Interviewer: What surface does this minibinder cover? The target is a GNAT family acetyltransferase from Bacillota, possibly just one domain of it.

Target sequence: MNIIVKPMVSDNEKKGKAYVHWKSWHEAYEKLVSKSYLDKLTLQKCEEWAFEWPENTYVAIDNGNVIGFMCCFGHGEEEPDAGEINAIYVLSEYYGTGVAQKLMDTALEELKKYSRKELWVLKDNPRAIAFYKKYGFHEDGTEKYLKSLEDTEIRMIME

Starting binder, 92 residues: MMSLEDLAEELAMTPADSEEFDRLLKQAVEQAKAENKLYALMRQFKRYSELAPGDDPVDQSRKFKKAAAAGLKERIENGEDTSFMKFLEKYL

Folding the sequences together gives this model.
């Protein structure tokens, strides 16, 4: 297995990211969000998103196939000390293979200038929470109920 | 009173070509300006638009495309998304 992590650039990479986005939500969030929501999250919508907002995205590639992605960015001049990991997703057949770790390592390198790194994760997703805790993230007590998902997110931070 | 996060979510769930969207966006921009959180508004709106297809996934695509189109003249640099700020220019 030869995994490469790189900035998302080509149309093929954008389509691959969209597939991982779509597939991961249907795999990982089946029990966490409504079927009605998941049915509306189509591959076409994910492709539209990937092509309209390609910035700040990294793809993990195995033999030319996109099998994971990560999005991260700084909070801008208003919060110059904070960066955010917006997304990390990996196809389920690559769980436990080190791909999520490679994506996280890349995100932390990109965000190394920020003294605070933030992310949001569904409260009812203990696997993801455990993964982030291994990297040094901890919950800061902030929550947000998401009307669209009918579920609650928690903020985790690393300082 | 609605938090900026709640306003961003309401915007993401509101049809982008409606008078309600324009009213909410003006309200959200004014509040974000007063709180020095314009980038936070952009981040939250973009995130909620991606996470909240609502009852009309086509409408979410329109909101996303409207935001992207408003920022077409500006490119993201250094990990910051300045295109949405340019879109908000008419409200600042």

Designer: It covers the target's aromatic W49, W53 and F73, an acidic loop around E78, and a stretch bearing K144 and K147. All the structures and outcomes here are computed predictions, with no binding measurements behind them.

Interviewer: Call the best binder so far the parent. We begin with the mutations D6L, E9D, E50R and L51R. Binder D6 and E9 form salt bridges with target K144, while E50 and L51 touch target W49 and W25, respectively. Is this variant a poorer binder?

Designer: Yes, it is predicted to be far poorer, with no reliable pose. Weaker pairing with the lysine may contribute, as may the new positive charges.

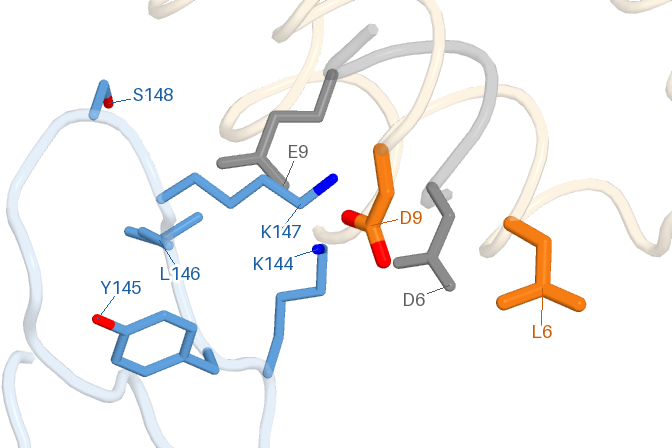
E9D and D6L near target K144 and K147, overlaid on the parent's pose, with old side chains gray, new ones orange and target residues blue. In every panel, a dashed line is a polar contact in that particular model; the text follows the consensus of the predictions, so the two can differ.

Interviewer: Next come R43E, R47I, F64L and A68Q. Binder R43 pairs with target E79 and E84, R47 with target E153, and F64 touches target W53. A68 has no steady partner. Should this count as a gain of binding?

Designer: No, it shows a large predicted loss and no dependable placement. Removing both arginines from an acidic surface is a plausible cause.

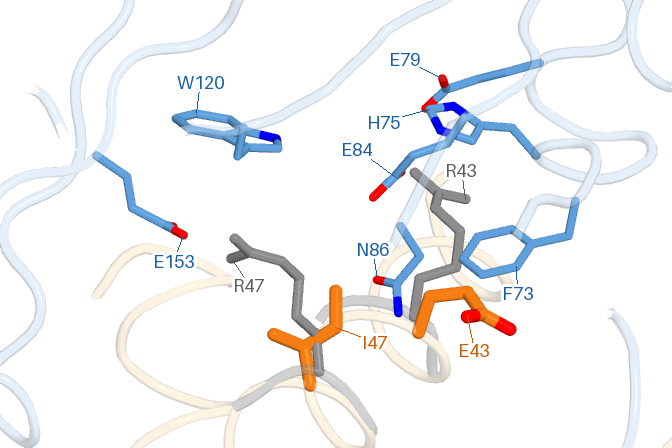
R43E and R47I on the parent's pose, with target E79, E84, W120 and E153.

Interviewer: D55E and D81W alter binder loop residues that lack stable target contacts. How would the binder fare with them?

Designer: Likely far worse than the parent, and its computed position is uncertain. The contacts don't explain why.

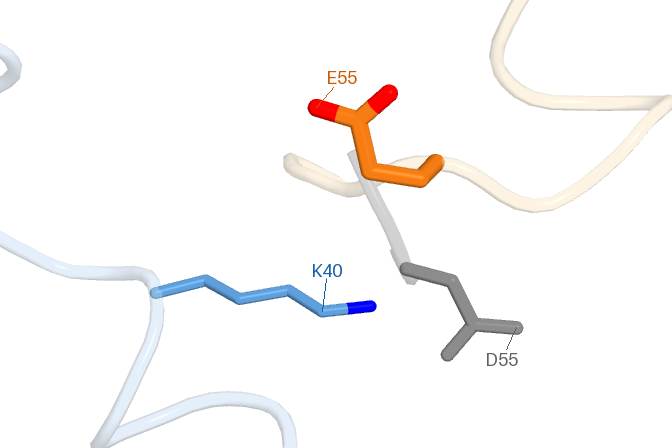
D55E beside target K40.

Interviewer: G54E replaces a binder loop glycine that grazes target K40. Is binding lost?

Designer: No, a large gain is predicted, and this becomes the parent. The backbone of binder E54 hydrogen-bonds to target K45, and binder D55 gains a salt bridge to that lysine. Replacing flexible glycine may settle the loop against it.

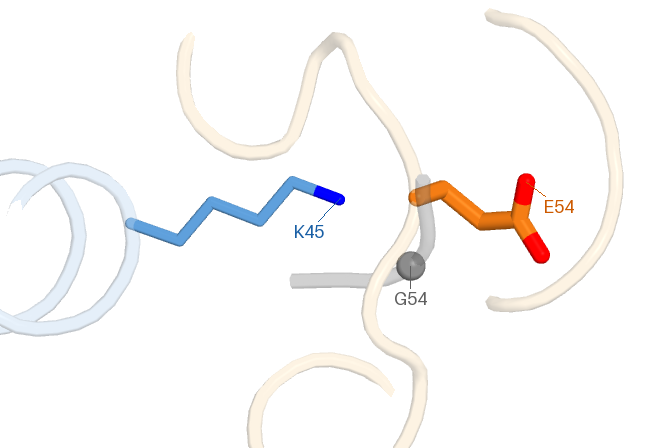
G54E beside target K45, with the old binder overlaid on the new pose.

Interviewer: Consider E10D, N36H, K37T and D81N. Binder E10 pairs with target K147, N36 and K37 brush target E78, and D81 now rests against target E77. Would this variant hold on more firmly?

Designer: No, much less firmly in the prediction, which finds no clear pose. The shorter aspartate might reach the lysine poorly, though any of these mutations could contribute.

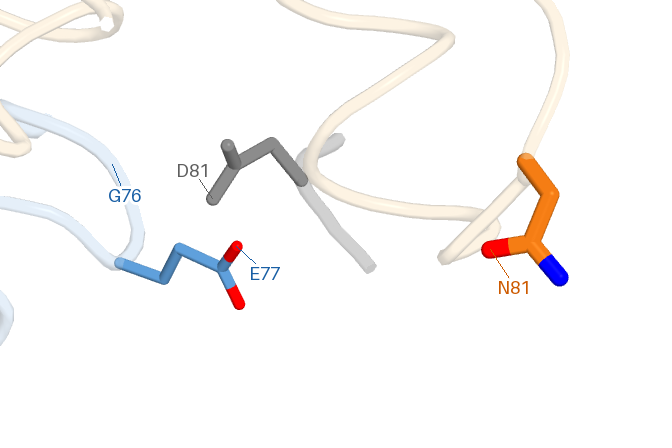
D81N on the parent's pose, with target G76 and E77.

Interviewer: P53E swaps out a binder loop proline lying against target K40. Is that bad news for binding?

Designer: Yes, predicted binding suffers badly, and the placement becomes unreliable. This spot may prefer a nonpolar side chain to a charged one, despite the nearby lysines.

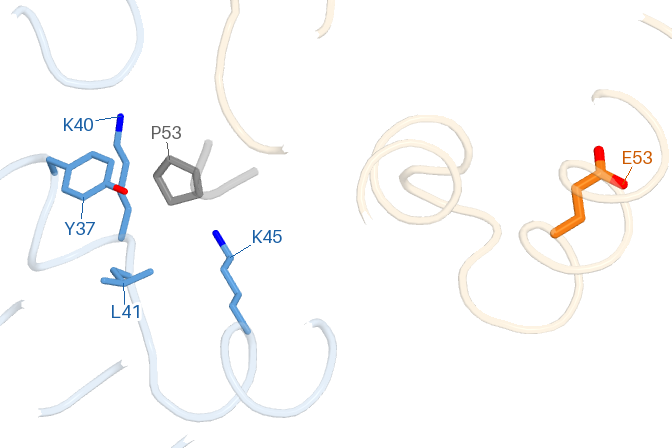
P53E on the parent's pose, with target Y37, K40, L41 and K45.

Interviewer: Now A52E, D55R, K65R and D81I. Binder A52 skims target S148, D55 and K65 pair with target K45 and E52, respectively, and D81 touches target E77. Is this a poorer binder?

Designer: Yes, far poorer as modelled. Binder E52 hydrogen-bonds to target S148 and binder R65 keeps its salt bridge, but the pose shifts. The bridges to target K45 and K144 disappear, which probably outweighs the new contacts.

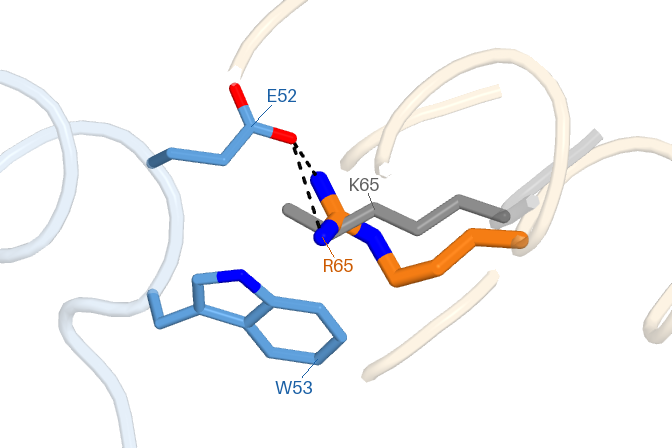
K65R with target E52 and W53.

Interviewer: L38N changes a residue in the binder's third helix whose backbone hydrogen-bonds to target E78. Does it gain binding?

Designer: No, computed binding falls sharply, without a trustworthy pose. Asparagine could make the same backbone bond, so that contact doesn't account for the loss.

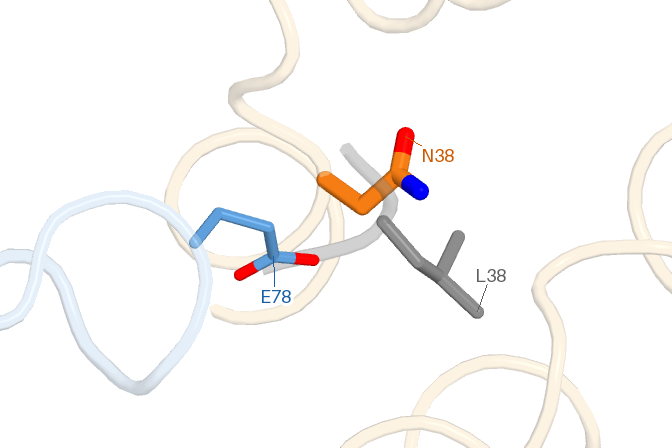
L38N beside target E78.

Interviewer: Take M13Q and R43N. Binder M13 leans on target K147, while R43 lies against target F73 and hydrogen-bonds to target H75. How would this variant compare?

Designer: Likely far worse, with no settled pose predicted. Asparagine lacks arginine's reach and charge, which may matter, but its effect can't be separated from M13Q.

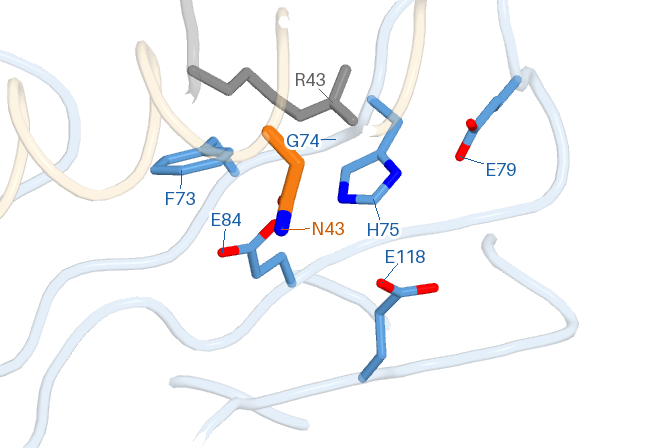
R43N on the parent's pose, with target F73, H75 and E84.

Interviewer: What about R43Y, Y48E, K65G and E80R? In the same order, the old residues contact the target at F73 and H75, at K144 and L146, at E52 and W53, and at E77. Is binding lost?

Designer: Yes, predicted binding declines steeply, and no convincing arrangement emerges. Disturbing several patches together probably hurts, and glycine may also loosen the fourth helix.

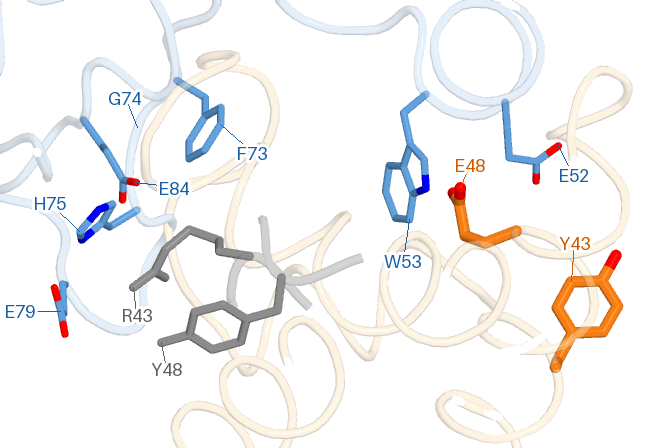
R43Y and Y48E on the parent's pose, with target E52, W53, F73 and H75.

Interviewer: S49G removes a binder serine that only brushes target W49 and W53. Would the grip be firmer?

Designer: No, it is expected to be much weaker, and the pose is unresolved. Such light contacts explain little. Glycine may instead destabilize the third helix, which carries much of the interface.

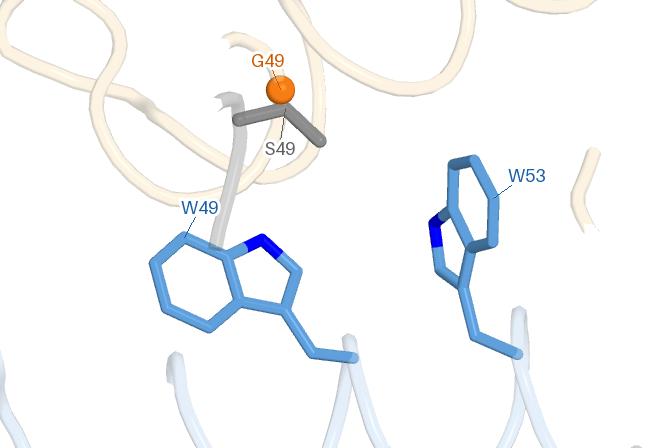
S49G with target W49 and W53.

Interviewer: Then E9I and K46I. Binder E9 pairs with target K144 and hydrogen-bonds to the backbone of target K147. Binder K46 lies on target W49 and W53 and hydrogen-bonds to target N86. Bad news?

Designer: Yes, modelled binding suffers greatly, with no credible pose. Isoleucine can't reproduce the glutamate's polar contacts, a possible cause, though neither mutation appears alone.

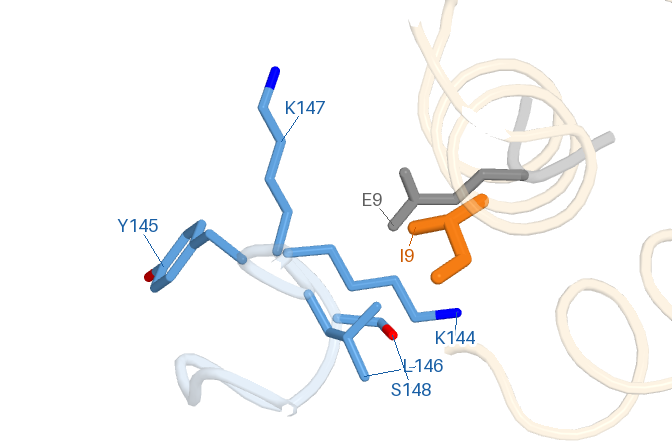
E9I with target K144, L146 and K147.

Interviewer: With P53V and F84N, the binder gives up the proline against target K40 and a phenylalanine against target W53 and F73. Is it a poorer binder?

Designer: No, it is predicted to be better, and both mutations carry forward. Binder V53 nestles among target Y37, K40, L41 and K45, while binder N84 just grazes target G76. Binder M42 now meets target W53. The broader nonpolar packing may help, but the credit belongs to the pair.

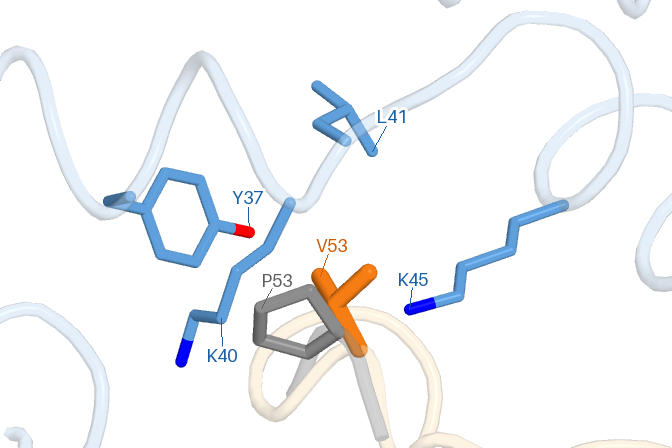
P53V with target Y37, K40, L41 and K45.

Interviewer: Next are K46V, E50Q, P57V and M85D. Binder K46 sits on target W49 and W53, and E50 touches target H21 and hydrogen-bonds to target W49. P57 skims target E48 and W49, and M85 has no steady contact. Is this a gain of binding?

Designer: Yes, a predicted gain, making this the parent. Binder V46 and Q50 keep the packing but drop the hydrogen bonds, V57 still only skims, and D85 has no stable partner. Elsewhere, binder N84 engages target E77 and binder K90 pairs with target E55. Uncharged side chains may suit the tryptophans, though no mutation is isolated.

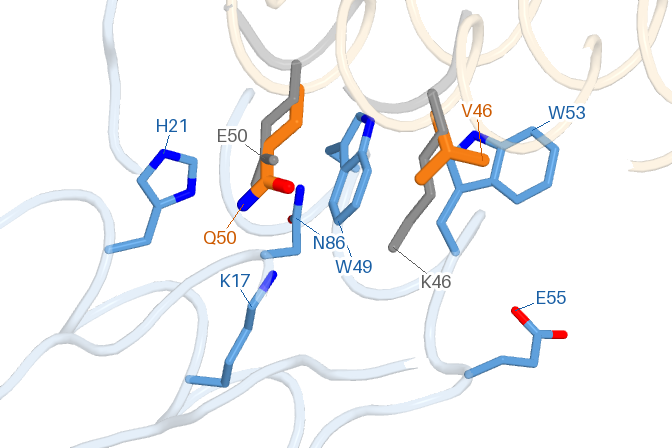
E50Q and K46V with target H21, W49 and W53.

Interviewer: Suppose the binder carries Y39F, R43W, F45I and D55I. Its Y39 hydrogen-bonds to the backbone of target G74, R43 now pairs with target E78, F45 touches target W53, and D55 pairs with target K45. How would it fare?

Designer: Likely worse than the parent, by the prediction. Binder W43 lies against target N56 and F73, and binder I55 makes a backbone hydrogen bond to target K45, but both salt bridges go. F39 loses its hydrogen bond and I45 has no steady contact. These losses probably add up.

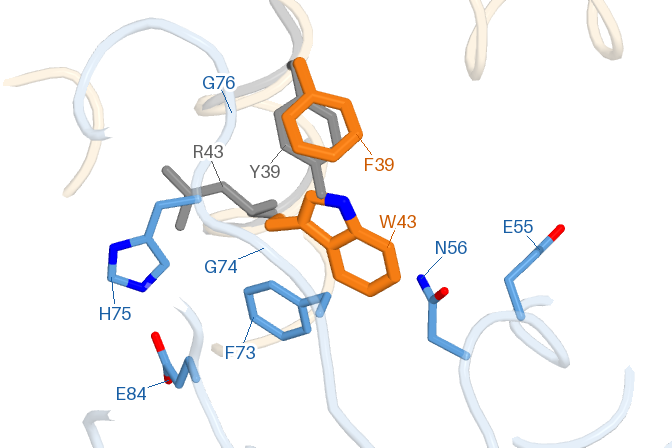
Y39F and R43W with target N56, F73, G74 and H75.

Interviewer: And V46I with V53P? Binder V46 touches target W49 and W53, and V53 touches target L41 and K45. Would that hold more firmly?

Designer: No, it is predicted to hold about as firmly, so the parent stays. Both replacements keep those contacts, and the proline also reaches target W49. Both sites seem to tolerate these nonpolar swaps. That points toward E9I in the earlier loss with K46I, and cautions against crediting P53V alone for its pair's gain.

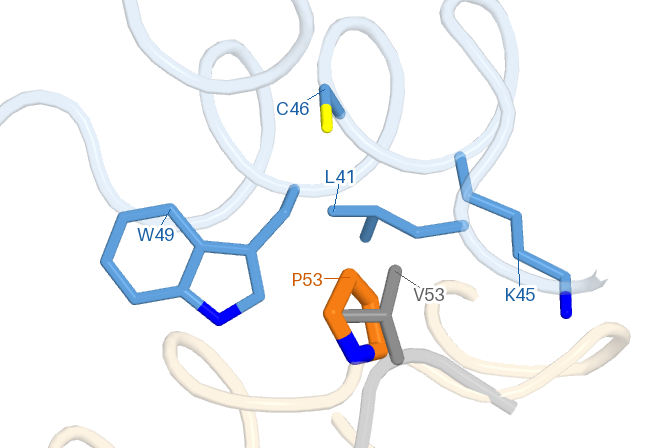
V53P with target L41, K45 and W49.

Interviewer: Which design comes out best overall?

Designer: The one carrying K46V, E50Q, P53V, G54E, P57V, F84N and M85D. It is predicted to bind far better than the start, with a confidently modelled interface.

Final sequence: MMSLEDLAEELAMTPADSEEFDRLLKQAVEQAKAENKLYALMRQFVRYSQLAVEDDVVDQSRKFKKAAAAGLKERIENGEDTSNDKFLEKYL

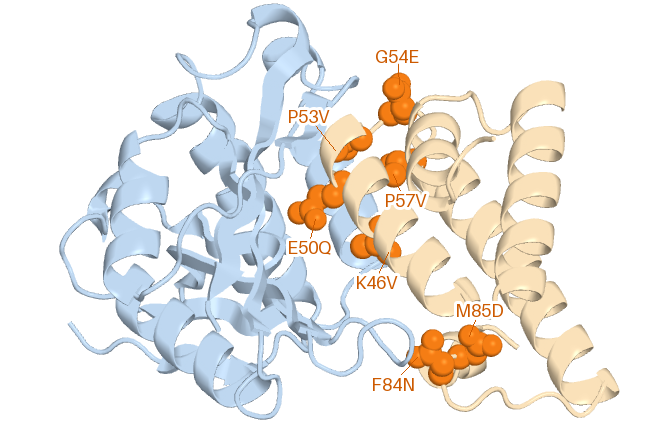
The final complex, with the target pale blue, the binder pale orange and side chains that differ from the start as orange spheres.

Interviewer: So what does this target want from a binder?

Designer: The predictions favor packing over its tryptophans, surrounded by matched charges. Binder M42, F45, V46 and Q50 cover target W49 and W53 with uncharged side chains. Acidic binder D6, E9 and E10 meet target K144 and K147. Basic binder R43 and R47 pair with target E78 and E153 while resting on aromatic rings, and binder R62 and K65 pair with target E52. Binder Y39 and N84 supply hydrogen bonds along the target's G74 to E78 stretch.

In the binder loop facing target K45, they favor valine or proline at 53, aspartate at 55, and glutamate over glycine at 54, the only gain traced to a single mutation.

They disfavor glycine at binder position 49, glutamate at 53 and asparagine at 38, each costly by itself. Every variant replacing binder E9, R43 or D55 also loses predicted binding, always alongside other mutations, so keeping those charged side chains is the cautious choice.